Reshaping a nanobody against a bacterial transcriptional regulator

The surface this nanobody covers is mostly helical, with hydrophobic side chains lying among charged and polar ones. It belongs to a putative DNA-binding transcriptional regulator from Enterobacterales, possibly just one domain of that protein.

Target sequence: MIAAWTGRDAGDTQMILHTHALLGEVLAFRLGRETILLRTGWTQFDAQKTEQIFEVITCHIDFILHGLSQRSLG

Starting nanobody: EVQLVESGGGLVQAGGSLRLSCAASGRTFRIVVMGWFRQAPGKERTFVARIFIPSGSTYYADSVKGRFTISRDNAKNTVYLQMNSLKPEDTAIYYCAAFSFDLYTGLSTYWGQGTQVTVSS

A model of the two together, with the target as the first chain:
């Protein structure tokens, strides 16, 4: 999934682990809702709160794609 | 669901230019990356270029860097690939792709049907 967008091999172990880590943080926001409410002080999830979570994960996607595209340095 | 429709392919002489378009429709507000891939005859599909939809940042495969430019039109959820200085080696079916994220359904990649680009010498 992510590997194709970087031009890297999808079977590369590092690409598999990066994909797994990204799926893990998506899952954490789905399953850890009570912890998120407690830590942020939010009383509920609404559209604006959901958009903030989307922006964070989107930012991580940008960082991961940028970093993996430049890992040829080693 | 997201649907992607490519257009702008065709026949062009080496050294010429083409501009490909890809229009996204459906649930497009969760698209985070759009880009182009290509498949030459007898070869596997390979990455060409991507654009990160929120920031507009771009990345190119080495083989097209300096010759191809990816851009977008946020008003229409359309991305473009400007292809200059075309070579016979650029002959391929060009596919538009979109990478989306939804908090409940996770990560998804969507593909267009492809548009043929043929560069004659």
């Amino acid at each position: 999934m992510i590997a194709a967008w970087t031009g890297r091999d999808a079977g590369d172990t590092q690409m598999i682990l990066h994909t797994h880590a990204l799926l893990g943080e998506v899952l954490a926001f789905r399953l850890g809702r009570e912890t998120i409410l407690l830590r942020t002080g939010w009383t509920q999830f609404d559209a604006q709160k959901t958009e903030q979570i989307f922006e964070v994960i989107t930012c991580h996607i940008d960082f991961i794609l940028h970093g993996l595209s430049q890992r040829s340095l080693g | 669901e997201v649907q992607l429709v490519e257009s702008g392919g065709g026949l062009v002489q080496a050294g010429g230019s083409l501009r490909l378009s890809c229009a996204a429709s459906g649930r497009t507000f969760r698209i985070v990356v759009m880009g182009w891939f290509r498949q030459a005859p007898g070869k596997e599909r390979t990455f060409v270029a991507r654009i990160f939809i929120p920031s507009g940042s771009t990345y190119y495969a080495d083989s097209v860097k300096g010759r191809f430019t990816i851009s977008r039109d946020n008003a229409k959820n359309t991305v473009y690939l400007q292809m200059n200085s075309l070579k016979p080696e650029d002959t391929a079916i060009y596919y538009c792709a979109a990478f989306s994220f939804d908090l409940y359904t996770g990560l998804s990649t969507y593909w267009g049907q492809g548009t043929q680009v043929t560069v004659s010498s």

All structures and binding outcomes here are computed predictions, not measurements. Numbering runs sequentially along each chain, without an antibody scheme. Each candidate makes swaps in the nanobody and is compared with the baseline, the best design so far. Residues belong to the nanobody unless described as the target's.

Q: What happens with serine in place of Arg50, histidine in place of Tyr59 and serine in place of Ala98? In CDR2, Arg50 hydrogen-bonds to the target's Ser69 and the backbones of its Trp5 and Leu65, while Tyr59 bonds to that serine's backbone. Ala98, in CDR3, grazes the target's Trp5.

A: The candidate ranks far worse and is dropped. No reliable bound arrangement emerges. Losing the CDR2 hydrogen bonds is a plausible cause, though the swaps cannot be separated.

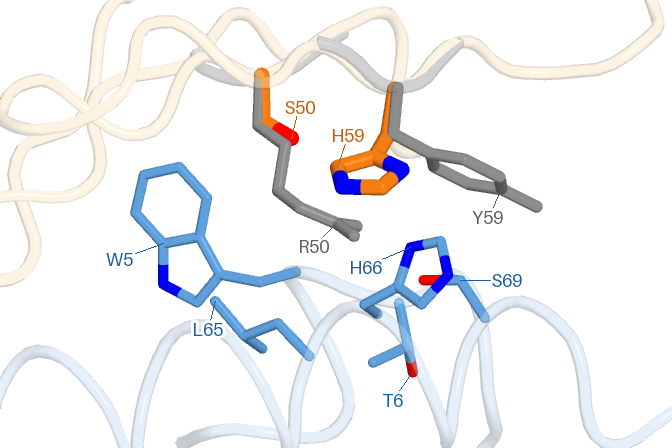
Serine in place of Arg50 and histidine in place of Tyr59, overlaid on the baseline pose, with old side chains gray, new ones orange and the target's Trp5, Leu65 and Ser69 blue. Only one of the repeated predictions is pictured each time, with dashes for its possible hydrogen bonds; the discussion ignores those that don't recur across predictions.

Q: How about methionine in place of Phe52, leucine in place of Pro54, serine in place of Ala97 and methionine in place of Phe99? Phe52 lies against the target's Thr58 and Asp62, and Pro54 skims that threonine. Ala97 and Phe99 meet the target's Trp5, with Phe99 also reaching its Met1 and Ile61.

A: This ranks better and becomes the baseline. Met52 covers the target's Ile61, Asp62 and Leu65, Leu54 reaches its Glu55 and Thr58, and Ser97 and Met99 stay on its Trp5. Ser55 gains a hydrogen bond to the target's Asp62. Flexible hydrophobic chains may fit this helix more closely, but the credit is shared.

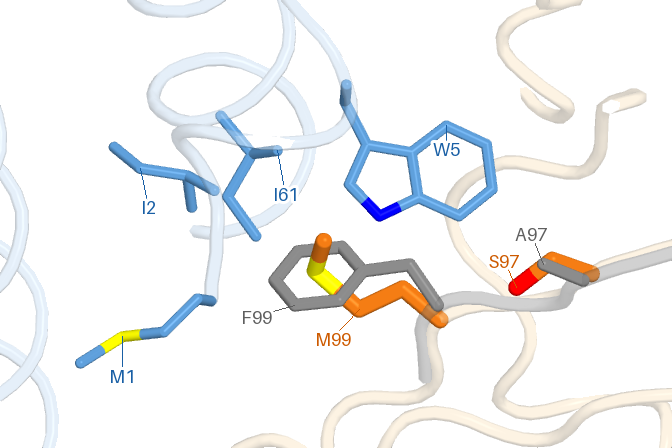
Methionine in place of Phe99 and serine in place of Ala97, near the target's Met1, Ile2, Trp5 and Ile61.

Q: What about asparagine in place of Phe29, histidine in place of Ala98 and valine in place of Leu107? Phe29, in CDR1, brushes the target's Phe54, Ala98 grazes its Trp5, and Leu107 rests on its Leu22.

A: The ranking is about the same, so the baseline stays. All the new side chains touch the target only lightly. Thr109 picks up packing and a hydrogen bond with the target's Trp5, perhaps offsetting valine's shorter reach.

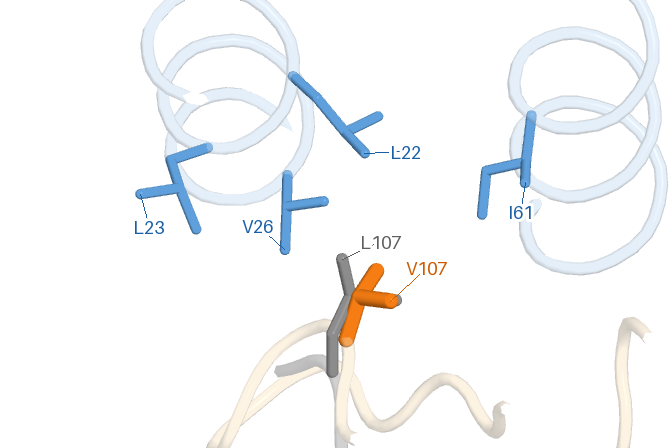
Valine in place of Leu107, beside the target's Leu22, Leu23, Val26 and Ile61.

Q: What does isoleucine in place of Met52 do? The methionine spans the target's Ile61, Asp62 and Leu65.

A: It ranks about level, and Met52 is kept. Of those partners, the branched isoleucine holds only Asp62, while CDR3 gains packing on the target's Phe29 and Ile53. The changes may cancel.

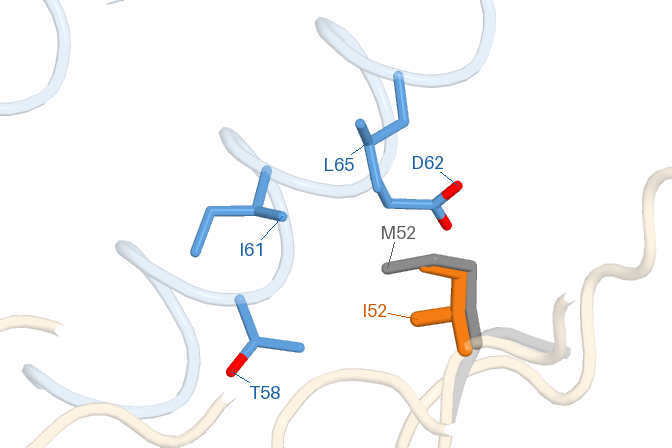
Isoleucine in place of Met52, with the target's Ile61, Asp62 and Leu65.

Q: And isoleucine in place of Arg50? Besides making its hydrogen bonds, the arginine lies along the target's Trp5 and Leu65.

A: This one ranks worse and is set aside. Isoleucine preserves the packing, but its hydrocarbon side chain cannot donate hydrogen bonds, and Tyr59 shifts its backbone bond from the target's Ser69 to His66. Hydrophobic contact alone seems insufficient here.

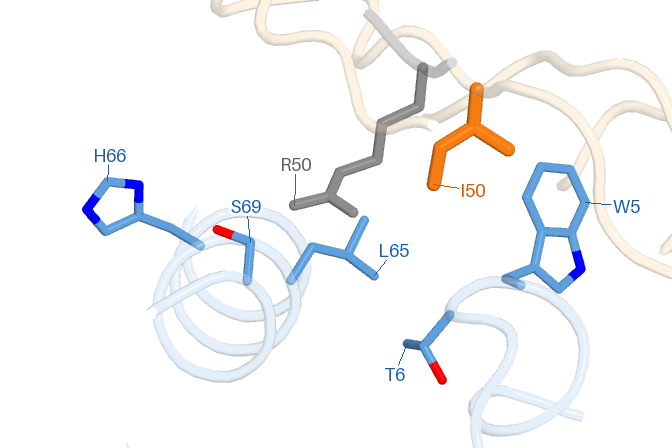
Isoleucine in place of Arg50, among the target's Trp5, Leu65 and Ser69.

Q: What comes of glycine in place of both Tyr59 and Phe101? Tyr59 packs and hydrogen-bonds at the target's Ser69, and Phe101 sits against its Val26, Phe54 and Ile57.

A: The pair ranks worse, leaving the baseline intact. Gly59 has no lasting contact, and Gly101 only skims the target's Phe54. Lost packing or added backbone flexibility at either site could be responsible.

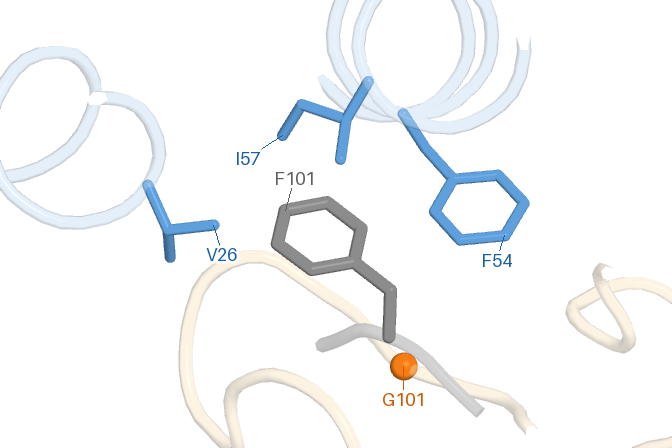
Glycine in place of Phe101, facing the target's Val26, Phe54 and Ile57.

Q: How does the design take threonine in place of Ser55 and alanine in place of Phe101? Ser55 hydrogen-bonds to the target's Asp62, and Phe101 covers the hydrophobic patch around its Phe54.

A: There is little change in rank, and neither swap is kept. Threonine's hydroxyl maintains the bond, while alanine makes only glancing contact. The ring at 101 therefore looks dispensable, which suggests the previous loss comes from removing Tyr59 or from glycine itself.

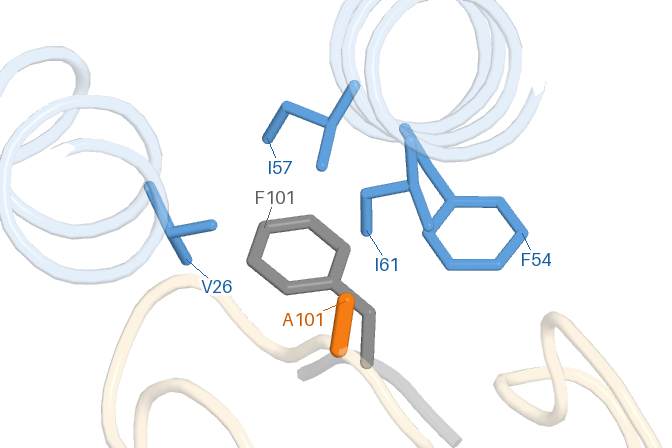
Alanine in place of Phe101, near the target's Phe54, Ile57 and Ile61.

Q: What follows from tyrosine in place of Ile31? This CDR1 residue hardly meets the target, just brushing its Phe54.

A: The candidate ranks better and takes over as baseline. Tyrosine's own contact is equally faint, so it does not explain the gain. Leu54 now packs against the target's Phe54, Phe101 against its Ile53 and Leu103 against its Phe29, suggesting an indirect effect on how the loops settle.

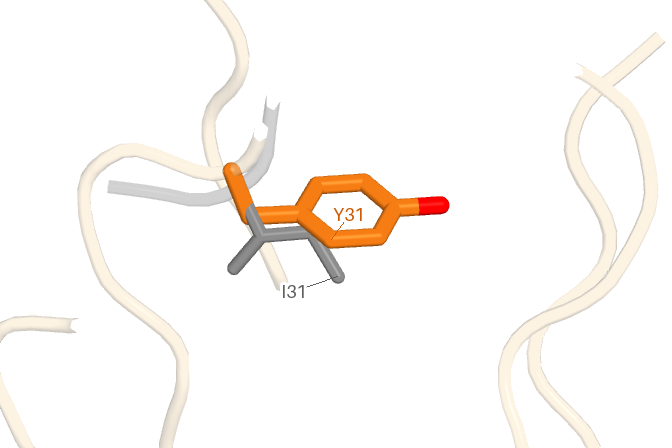
Tyrosine in place of Ile31, with no target residue close enough to be drawn.

Q: What about leucine in place of Tyr59, histidine in place of Tyr104, glycine in place of Thr105 and methionine in place of Gly106? Tyr59 holds the target's Ser69. Tyr104 leans on the target's Arg33 and bonds through its own backbone to the target's Arg30, which Thr105 and Gly106 both skim.

A: Together they rank far worse and are discarded. Leu59 touches the target's Ser69 without a hydrogen bond, His104 keeps only the backbone bond, and Gly105 and Met106 contribute little contact. Arg50 also loses the target's Leu65. Moving a glycine may disturb CDR3's shape, although no swap can be singled out.

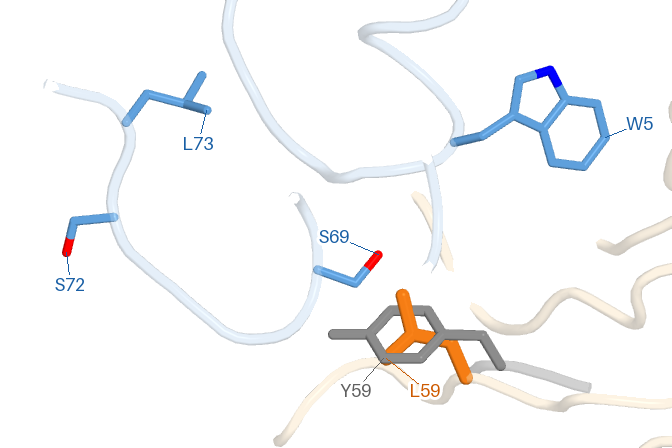
Leucine in place of Tyr59, by the target's Trp5, Ser69 and Leu73.

Q: Does alanine in place of Ser57 matter? The serine, in CDR2, lightly touches the target's Asp62.

A: It ranks much the same, and serine stays. Alanine sits just as loosely by that aspartate, so the hydroxyl apparently adds little.

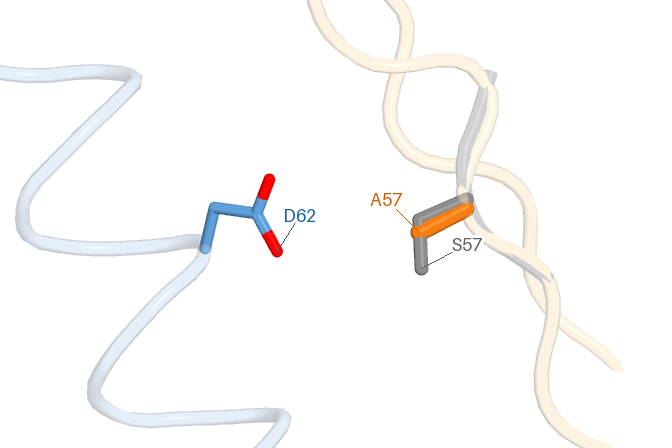
Alanine in place of Ser57, next to the target's Asp62.

Q: What happens with threonine in place of Arg50, the residue linking the target's Trp5, Leu65 and Ser69?

A: The design ranks far worse, so arginine remains. Threonine still packs against the target's Trp5 and bonds to its backbone, but reaches neither of the other partners. Tyr59 also loses its bond to the target's Ser69. The site appears to need length as well as hydrogen bonding.

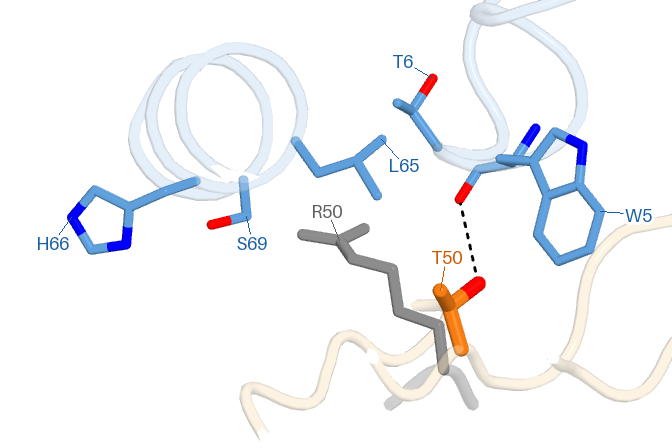
Threonine in place of Arg50, with the target's Trp5, Leu65 and Ser69.

Q: How about tryptophan in place of Leu54, methionine in place of both Phe101 and Leu107, and leucine in place of Thr109? Leu54 contacts the target's Phe54, Glu55 and Thr58, and Phe101 its Val26, Ile53, Phe54 and Ile57. Leu107 meets the target's Met1, Leu22, Val26 and Ile61, while Thr109 grazes its Met1.

A: This set ranks worse and is not carried forward. Trp54 shifts to the target's Thr58 and Cys59, Met101 loses its Ile53, Met107 trades its Val26 and Ile61 for Leu23, and Leu109 meets its Trp5. Leu103 also loses much of its packing. The added bulk may unseat the loops.

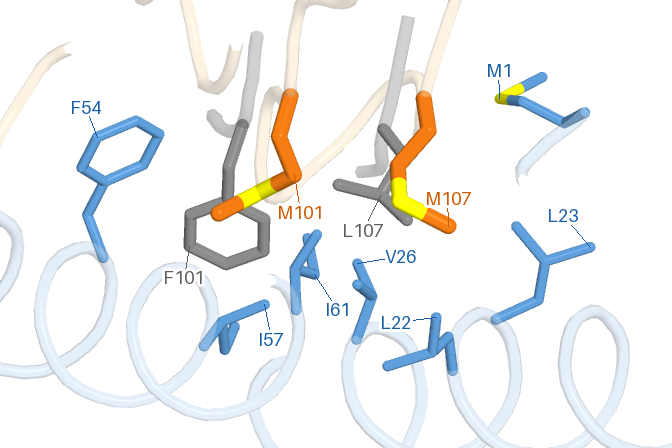
Methionine in place of Leu107 and Phe101, near the target's Leu22, Val26, Phe54 and Ile57.

Q: What do arginine in place of Ser57 and methionine in place of Leu103 bring? Ser57 sits loosely by the target's Asp62, and Leu103 lies against its Phe29, Arg33, Phe45 and Ile53.

A: They rank better, and both join the baseline. Arg57 forms a salt bridge with the target's Asp62 and packs against its His66, while Met103 exchanges the target's Phe29 for Thr50. Pairing opposite charges is an appealing explanation, but methionine may contribute too.

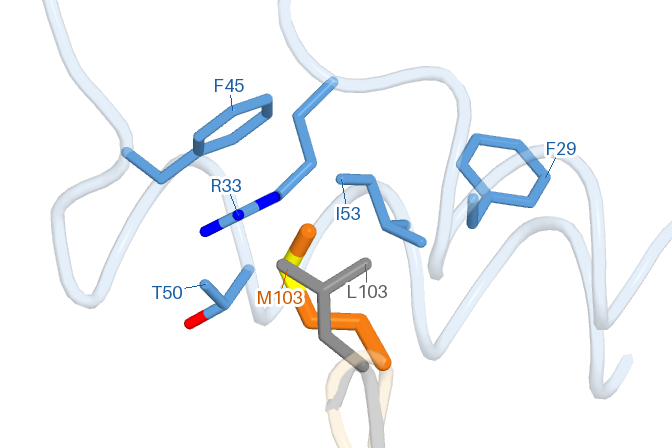
Methionine in place of Leu103, among the target's Arg33, Phe45, Thr50 and Ile53.

Q: What about glycine in place of Arg30, tryptophan in place of Tyr59 and tyrosine in place of Phe101? The nanobody's Arg30 makes a salt bridge with the target's Glu51 and rests on its Phe54. Tyr59 holds the target's Ser69, and Phe101 covers the patch around its Ile57.

A: The combination ranks better and is the new baseline. Gly30 gives up the salt bridge, Tyr101 keeps phenylalanine's partners, and Trp59 spreads across the target's His66, Ser69, Gln70 and Leu73. That broader ring may outweigh the lost polar contacts, though it is not tested alone.

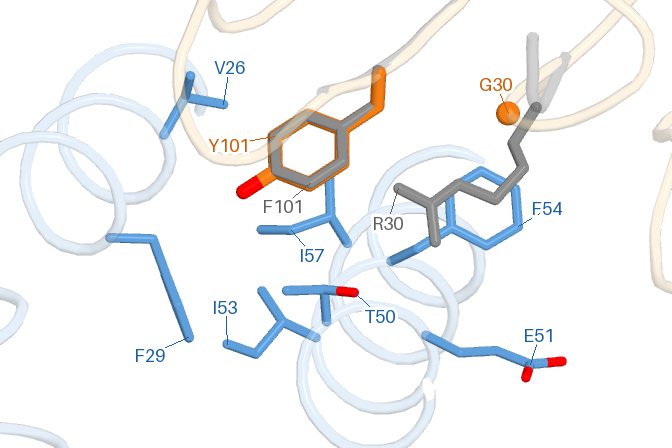
Tyrosine in place of Phe101 and glycine in place of Arg30, near the target's Val26, Glu51, Phe54 and Ile57.

Q: What results from valine in place of Arg50 and lysine in place of Arg57? Arg50 ties together the target's Trp5, Leu65 and Ser69, and Arg57 engages its Asp62 and His66.

A: The candidate ranks far worse, and both arginines stay. Lysine preserves the salt bridge and packing, whereas valine merely rests on the target's Trp5, which framework residue Phe47 no longer packs against. Given the earlier swaps at 50, valine is the likelier cause.

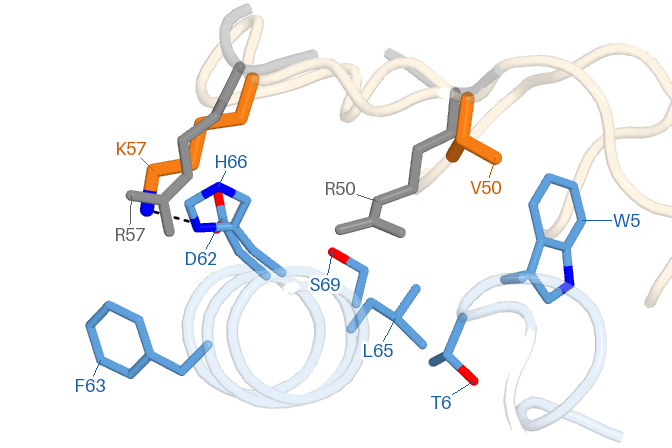
Valine in place of Arg50 and lysine in place of Arg57, with the target's Trp5, Asp62, Leu65 and His66.

Q: And arginine in place of Ser97 with valine in place of Met99? Both existing residues sit against the target's Trp5.

A: This ranks far worse and is dropped, with no dependable pose to inspect. A long, charged arginine may not fit where alanine and serine do, or valine may cover the tryptophan poorly.

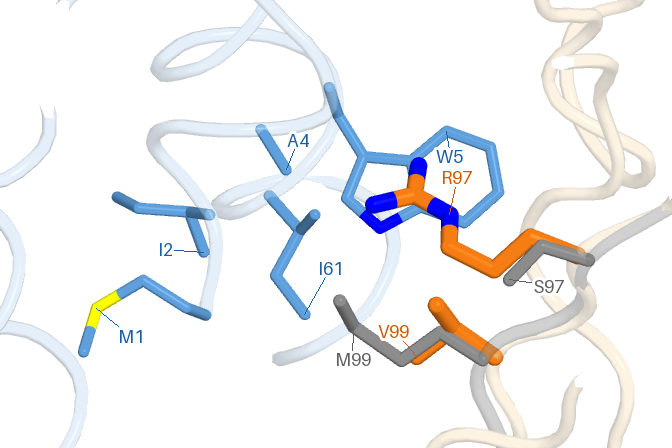
Valine in place of Met99 and arginine in place of Ser97, overlaid on the baseline pose near the target's Met1, Trp5 and Ile61.

The best design overall carries Gly30, Tyr31, Met52, Leu54, Arg57, Trp59, Ser97, Met99, Tyr101 and Met103. It ranks far better than the start, and its interface is predicted with confidence.

Final nanobody: EVQLVESGGGLVQAGGSLRLSCAASGRTFGYVVMGWFRQAPGKERTFVARIMILSGRTWYADSVKGRFTISRDNAKNTVYLQMNSLKPEDTAIYYCSAMSYDMYTGLSTYWGQGTQVTVSS

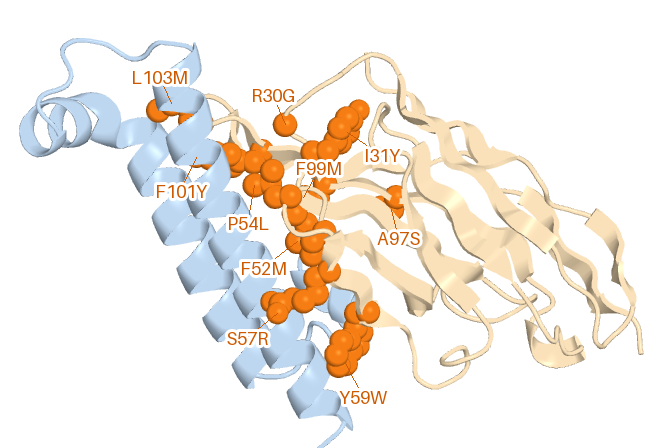
The whole final complex, with the target pale blue, the nanobody pale orange and side chains that differ from the start as orange spheres.

The predictions favor enclosing the target's Trp5 with Val33, framework residues Phe37 and Phe47, a small side chain at 97 and methionine at 99. The clearest preference is for Arg50, long enough to hydrogen-bond across the target's Trp5, Leu65 and Ser69.

Along the target's helix from Phe54 to Leu73, they favor medium hydrophobic residues at 52 and 54, a hydroxyl at 55 and a positive charge at 57 facing its Asp62, and a broad aromatic ring at 59. In CDR3, Tyr101, Met103, Tyr104 and Leu107 cover the neighboring, largely hydrophobic surface, although 101 tolerates alanine. Many of these choices come from grouped swaps and are less certain individually. Tyr31 helps on its own, apparently indirectly, and the salt bridge to the target's Glu51 looks expendable.

Above all, the predictions argue against shortening Arg50. More tentatively, they discourage smaller residues at 59, a bulky charge at 97 and wholesale changes to positions 104 to 106.